The target is an oxidoreductase FAD/NAD(P)-binding domain-containing protein from Katanobacteria, possibly a single domain of it: MFLATGSGCAPFRCMIEHALREKGYTKPITLYIGLNHSQDVFWIDYLENLKREFTNFNYKIAVWKPDNSWKGHVGFITDLVKQDYPDASQCSAYLCGAKPMIDSATELLKQLGCLEKRIYMEKF

The starting binder is an antibody Fv with heavy and light variable domains: VH: EVQLVESGGGLVQPGGSLRLSCAASGFTFSDYIMHWVRQAPGKGLEWVASIIPESGYAYYADSVKGRFTISADTSKNTAYLQMNSLRAEDTAVYYCARTDLDREYYLFFDYWGQGTLVTVSS VL: DIQMTQSPSSLSASVGDRVTITCRASQSIADFLAWYQQKPGKAPKLLIYSASTLQSGVPSRFSGSRSGTDFTLTISSLQPEDFATYYCQQYFQFPSEGVTFGQGTKVEIK

The two are predicted to dock like this:
Amino acid sequence: MFLATGSGCAPFRCMIEHALREKGYTKPITLYIGLNHSQDVFWIDYLENLKREFTNFNYKIAVWKPDNSWKGHVGFITDLVKQDYPDASQCSAYLCGAKPMIDSATELLKQLGCLEKRIYMEKF
Amino acid sequence: EVQLVESGGGLVQPGGSLRLSCAASGFTFSDYIMHWVRQAPGKGLEWVASIIPESGYAYYADSVKGRFTISADTSKNTAYLQMNSLRAEDTAVYYCARTDLDREYYLFFDYWGQGTLVTVSS
Amino acid sequence: DIQMTQSPSSLSASVGDRVTITCRASQSIADFLAWYQQKPGKAPKLLIYSASTLQSGVPSRFSGSRSGTDFTLTISSLQPEDFATYYCQQYFQFPSEGVTFGQGTKVEIK
Repeated sequence: MFLATGSGCAPFRCMIEHALREKGYTKPITLYIGLNHSQDVFWIDYLENLKREFTNFNYKIAVWKPDNSWKGHVGFITDLVKQDYPDASQCSAYLCGAKPMIDSATELLKQLGCLEKRIYMEKF
Repeated sequence: EVQLVESGGGLVQPGGSLRLSCAASGFTFSDYIMHWVRQAPGKGLEWVASIIPESGYAYYADSVKGRFTISADTSKNTAYLQMNSLRAEDTAVYYCARTDLDREYYLFFDYWGQGTLVTVSS
Repeated sequence: DIQMTQSPSSLSASVGDRVTITCRASQSIADFLAWYQQKPGKAPKLLIYSASTLQSGVPSRFSGSRSGTDFTLTISSLQPEDFATYYCQQYFQFPSEGVTFGQGTKVEIK
């Protein structure tokens, strides 16, 4: 799984495309994107195309300060991870974004059974 | 100057209803999550409910789910707590508090009002 | 549910004393912990957030630290205005998981 806030999504785009297109990775990949505002949502056409092309790829967006037009999850991507992976013992996780997200996600993933050595992070 | 002013407290019989108000000033209301936190006489603090005013998205403690409704009116810079089916254990000072919405994951209460007393008694 | 256990429930101290208050979480909460001061008849006031970061305007005699699930509030030299009740609060996975406070520690004049 890949967890990103704000501009932290950019490195993950290349990593995910490499895994899917070059390496033929077939296990599930989920990209979680956390944003402050619903108008900050980006890459939707790209992400939808990637989802159509690769059945093992999915993405989810959480918005913390949505406007009334936002129909998705209001909150943090860590809420979505907990819903999707009540047991994360077979997962690898890549985290990029603000320190509070990285700290919260790291602790949650360990509690869900993800091995600390399989949690990879880059801080802003 | 930041101000949070609670009102609407009083004496009510069990099974009754009250509506609390928290009037905010001195800050941009839509940049904050608004909360209600209560303190029974001589007891500790208990979180009750939270709301993101712009979206209306709300969160509740298990002890009040289905009985209390938090709301906000951004045009009046005011948060509300509608309390229904009141019980003796709801007797408390009710504090309004705020959290900076832009500090993702930093969901502590950086400013508190002075509280309003709710007494549920026959 | 994340339970916060404060100790001691009360203590007596003299002006100038070093005071230490402990809060233990029932599970790991990383650094998602805040400390509040509440004087009688008054609203709580934020002292510390992120376990150890001092809120603006709070005197430097207050400090916070973490060791695993144990959190400590220290007042290096107790002042007359510091006699109050102190609460810890976790905010790990809030708002989806809610908020819990410790039961409080009352600091009284000896």

The site spans target loops carrying W64, K65, P66, V74 and F76, and helical stretches carrying T78, D79, K82 and exposed residues from P100 to Q111. At the start, the heavy chain gathers around W64 and reaches toward M101, while the light chain mainly covers the helices. Numbering runs sequentially along each chain and follows no antibody scheme. Nothing here has been assayed, so all structures and effects on binding are model predictions.

The opening round combines heavy S30W, Y57A and D102N with light S96E, and is predicted to reduce affinity relative to the starting baseline. Heavy A57 keeps little of the tyrosine's contact with target V74, and heavy N102 offers target K65 a hydrogen bond in place of a salt bridge. Light E96 trades a hydrogen bond to target D79 for a salt bridge to K82, while heavy position 30 stays out of steady contact. The two weakened contacts may outweigh the new charge pair, but no substitution is isolated.

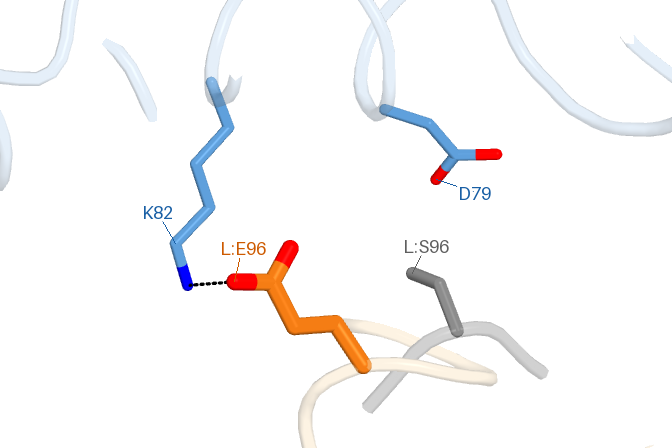
Light S96E beside target D79 and K82, with the old side chain in gray, the new one in orange and target residues in blue. Here and below, any dashes link polar atoms that lie close in one sampled model; a bond that most other predictions lack is treated as absent in the text.

The light Y91T variant is predicted to bind far less strongly. The model cannot place it reliably on the target, although the tyrosine has no steady target contact to lose. Its ring may instead support the neighboring binding loops.

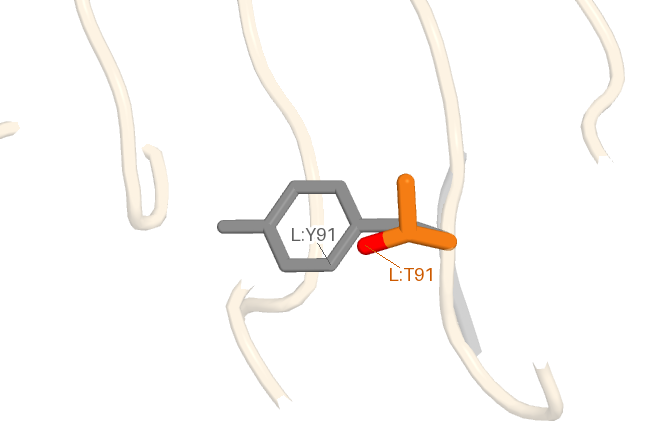
Light Y91T, with no target residue near enough to be drawn.

After heavy S30G and S55Y with light S28D and P95Q, predicted affinity is far lower. No dependable complex emerges. In the baseline, heavy S55 rests against target P66, light P95 meets target W64, and light S28 hydrogen-bonds to target E107 and Q111. An aspartate beside E107 could be repelled, though any of the four changes may contribute.

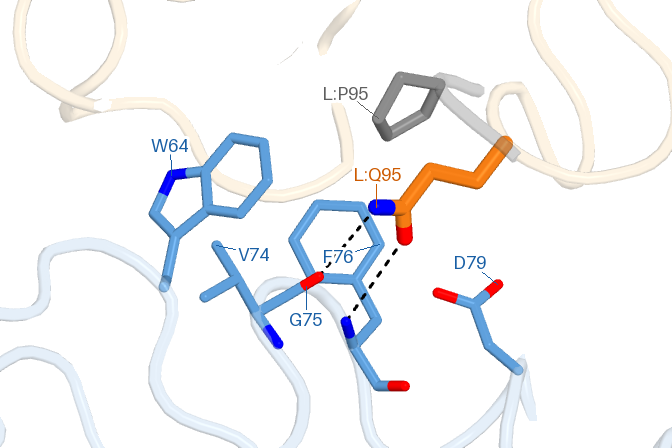
Light P95Q with target W64, V74, G75, F76 and D79.

Heavy I33L is predicted to enhance affinity and becomes the baseline. Both side chains lie against target W64, but leucine branches farther from the backbone and may fit the indole better. Light Q93 gains contact with target L108, while light P95 leaves W64 and light S96 loses its bond to target D79. These mixed shifts do not clearly explain the gain.

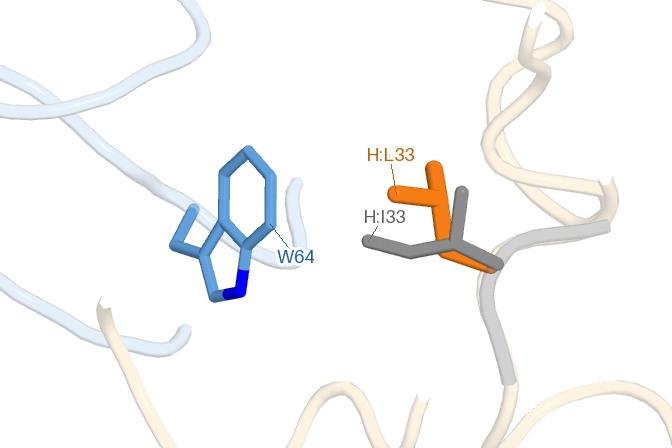
Heavy I33L beside target W64.

The heavy E104P variant is expected to bind more strongly, and it is carried forward. In the baseline, the glutamate touches target N36 and F76 without forming a salt bridge. Proline sits against W64 and F76, and light F92 extends its contact to target Q111. A compact nonpolar ring plausibly suits these aromatics better than a carboxylate, and it may also steady heavy CDR3.

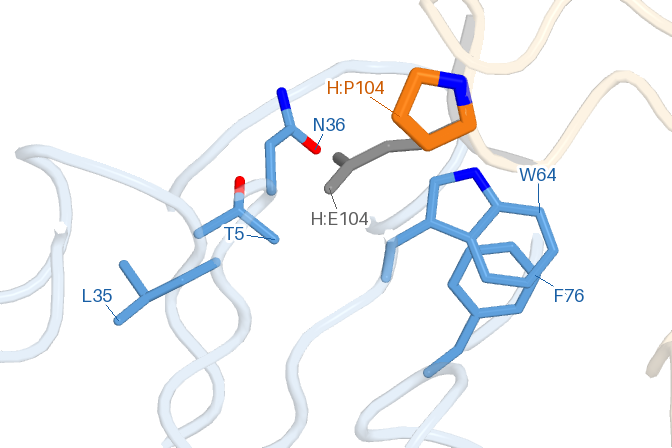
Heavy E104P with target T5, L35, N36, W64 and F76.

After light D31S, computed affinity is about the same, so the baseline stays. Neither residue holds a steady contact with the target, which is consistent with the charge mattering little here.

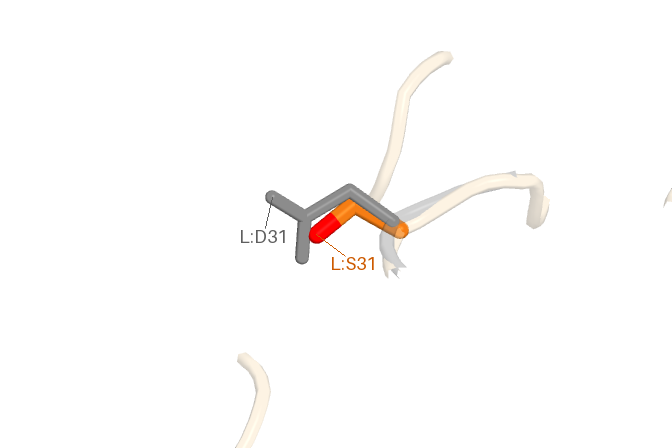
Light D31S, with no target residue within drawing range.

Light Q93D is predicted to be roughly affinity-neutral and is not adopted. The glutamine's hydrogen bond to target S104 and contact with L108 give way to a salt bridge with K82, and light P95 picks up target F76. The gains and losses appear to cancel.

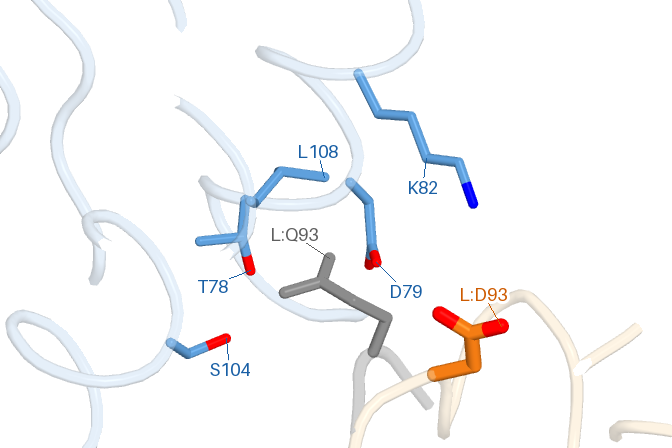
Light Q93D with target T78, D79, K82, S104 and L108.

A variant with heavy P104E and Y106I plus light Q93K and E97S is expected to bind far less strongly. Its position on the target is uncertain, so only the old contacts offer clues. It undoes the favorable proline, removes the tyrosine beside target P100, and deletes the salt bridge from light E97 to target K82. It also puts a lysine near K82, making an unfavorable charge balance one possible cause.

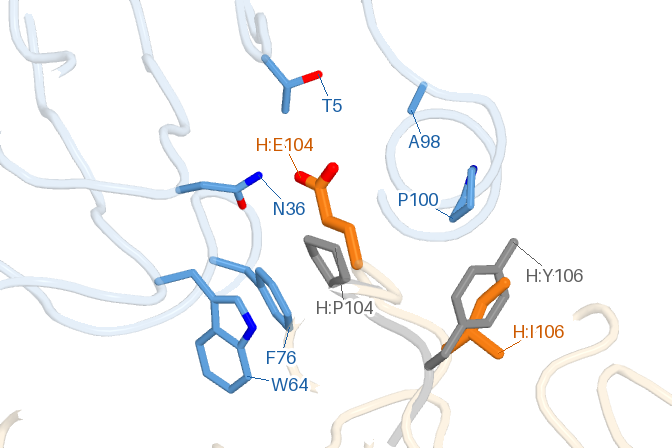
Heavy P104E and Y106I with target T5, N36, W64, F76, A98 and P100.

After heavy Y106R with light A30L, F32M and F92A, modelled affinity is lower. Three aromatic rings go at once. Heavy R106 only grazes target P100, light M32 retains a marginal contact with target S104, and light A92 gives up the phenylalanine's reach across S104, E107, L108 and Q111. Heavy L33 and P104 also lose target W64. Light L30 adds target D103, and a few contacts form elsewhere, but these apparently cannot replace the lost surface.

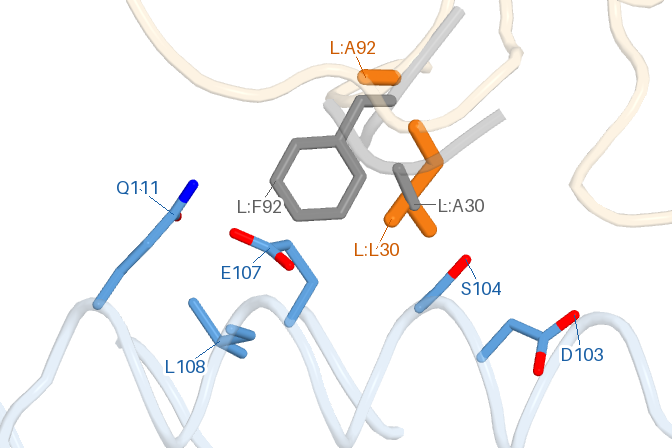
Light F92A and A30L with target D103, S104, E107, L108 and Q111.

Together, heavy Y106E and light Q93D, P95R and V99L are predicted to enhance affinity, and all four enter the baseline. Heavy E106 preserves contact with target P100. Light D93 pairs with target K82, though it sits near the like charge of D79. Light R95 reaches target H73 and D79, where proline only brushed D79, and light L99 has no steady target contact. Elsewhere, heavy D31 gains a salt bridge to target K65 and heavy Y105 settles against T78, while heavy P104 leaves F76. Q93D was neutral alone, so the gain presumably comes from the other substitutions or their combination.

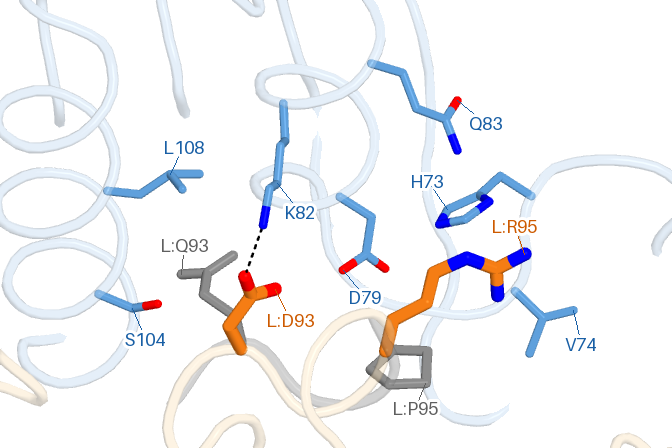
Light Q93D and P95R with target H73, V74, D79, K82, Q83, S104 and L108.

The light A30H variant is predicted to bind less strongly. Histidine adds target D103 to the alanine's contact with E107, but light F94 loses its baseline contact with target W64. The larger side chain may nudge the light chain out of position, so more local contact need not mean a better fit.

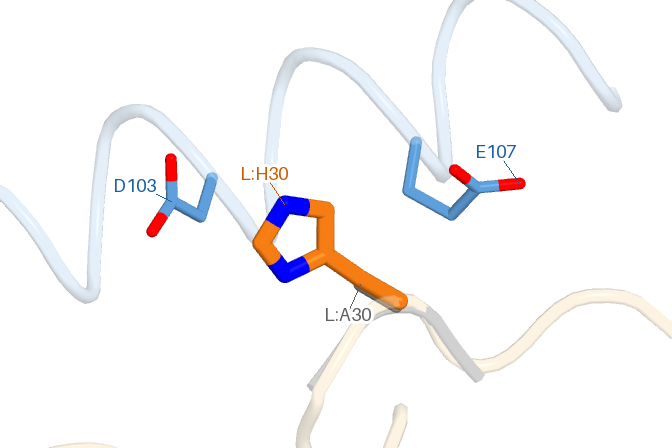
Light A30H beside target D103 and E107.

After heavy E106P, predicted affinity is far lower. The glutamate lies against target P100, whereas the proline variant has no trustworthy placement. Proline restricts the backbone and removes an amide hydrogen, which may distort the loop right beside heavy Y105. What helps at heavy position 104 does not transfer two residues along.

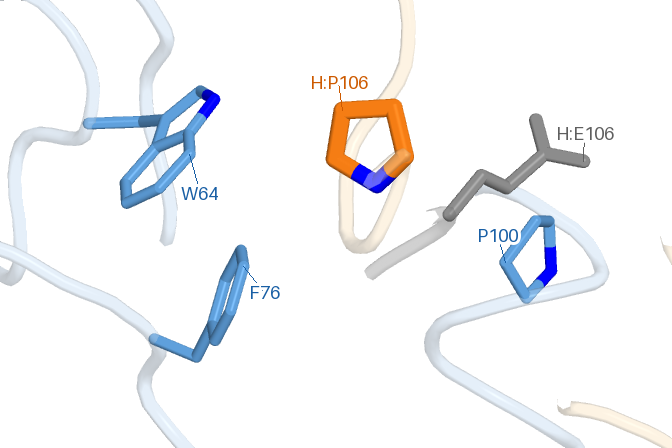
Heavy E106P with target W64, F76 and P100.

Light R95A is computed to be about affinity-neutral, and the baseline keeps arginine. Alanine loses target H73 and hardly reaches D79, while heavy P104 regains target F76. Either the arginine's contacts are worth little or the recovered one compensates. In both cases, arginine looks unnecessary for holding the earlier four-substitution gain.

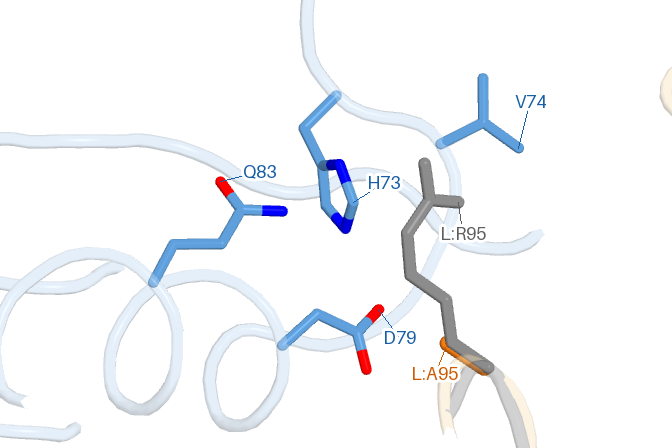
Light R95A with target H73, V74, D79 and Q83.

The heavy Y105W variant is expected to bind less strongly. Tyrosine nestles among target F76, T78, P100, M101 and S104 and hydrogen-bonds to T78. Tryptophan keeps that bond and most of those neighbors and adds T5 and I77, but it fits less closely against T78, and light F94 loses target W64. The pocket may accept the larger ring only by shifting the rest of the binder.

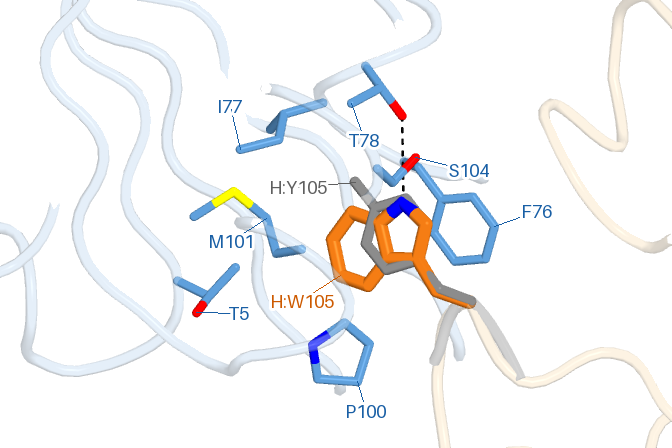
Heavy Y105W with target T5, F76, I77, T78, P100, M101 and S104.

After light F92N, modelled affinity is far lower. Phenylalanine covers target S104, E107, L108 and Q111, whereas asparagine just skims S104. Light D31 now lies near the like-charged target D103, light F94 loses W64, and light R95 leaves H73 while forming a salt bridge with D79. A small polar group seems unable to replace the ring's broad contact with the helix.

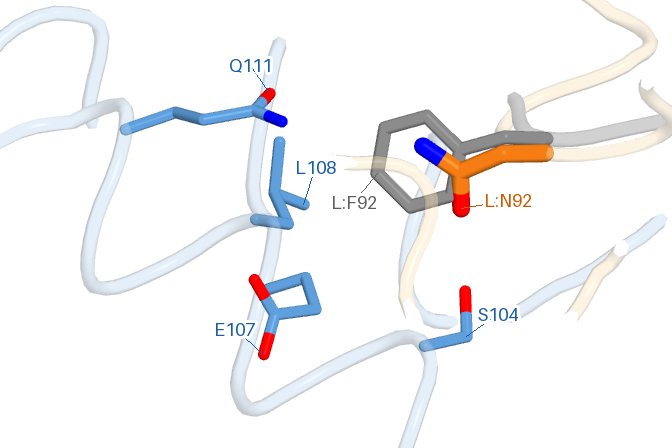
Light F92N with target S104, E107, L108 and Q111.

Light F92V is predicted to reduce affinity sharply. Of the phenylalanine's helix partners, valine keeps only target S104, through a backbone hydrogen bond. Heavy Y105 loses its hold on target T78, heavy I52 replaces L33 against W64, and light R95 pairs with D79. Since both valine and asparagine fare badly, this position probably needs size and a flat shape as well as nonpolar character.

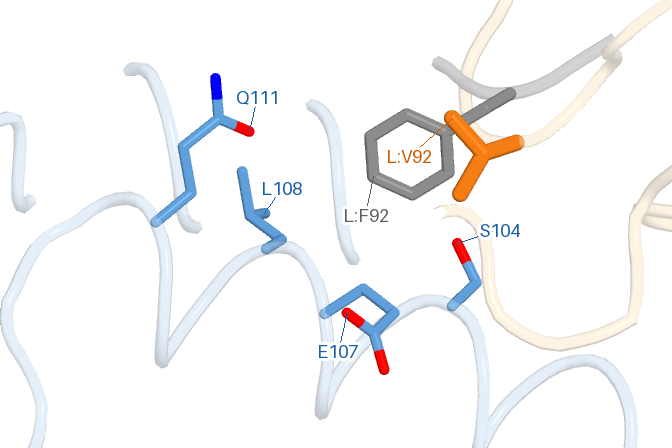
Light F92V with target S104, E107, L108 and Q111.

The best design overall carries heavy I33L, E104P and Y106E with light Q93D, P95R and V99L. It is predicted to bind far better than the start, with a confidently modelled interface.

Its sequence is: VH: EVQLVESGGGLVQPGGSLRLSCAASGFTFSDYLMHWVRQAPGKGLEWVASIIPESGYAYYADSVKGRFTISADTSKNTAYLQMNSLRAEDTAVYYCARTDLDRPYELFFDYWGQGTLVTVSS VL: DIQMTQSPSSLSASVGDRVTITCRASQSIADFLAWYQQKPGKAPKLLIYSASTLQSGVPSRFSGSRSGTDFTLTISSLQPEDFATYYCQQYFDFRSEGLTFGQGTKVEIK

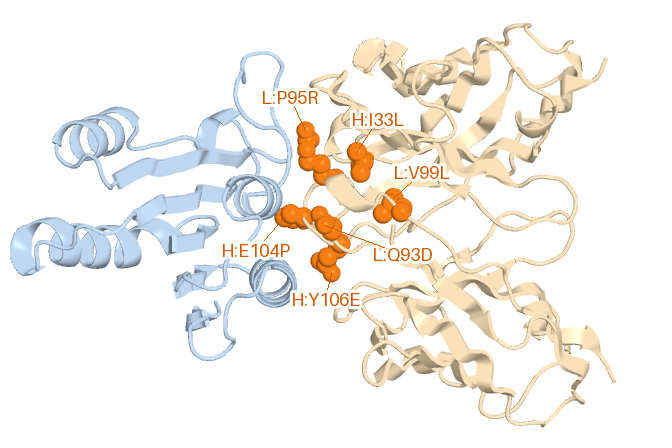
The whole final complex, with the target in pale blue, the binder in pale orange and side chains that differ from the start as orange spheres.

For this target, the predictions favor well-fitted nonpolar contacts in three places. Target W64 takes a cluster of heavy L33, L101, P104 and L107 with light F94, and leucine at heavy 33 and proline at heavy 104 each help on their own. The pocket between target F76, T78 and M101 prefers tyrosine to tryptophan at heavy 105. The helix face from target S104 to Q111 wants the broad ring of light F92.

Around these, the favored design offers target K65 the acidic heavy D31 and D102, offers target K82 light D93, and hydrogen-bonds to target Q111 through light Q27 and S28. Their individual value is less certain, and light positions 31, 93 and 95 each tolerate at least one alternative. The predictions argue against shrinking light F92, placing histidine at light 30 or proline at heavy 106, and replacing light Y91 with threonine, even though that tyrosine makes no steady contact with the target.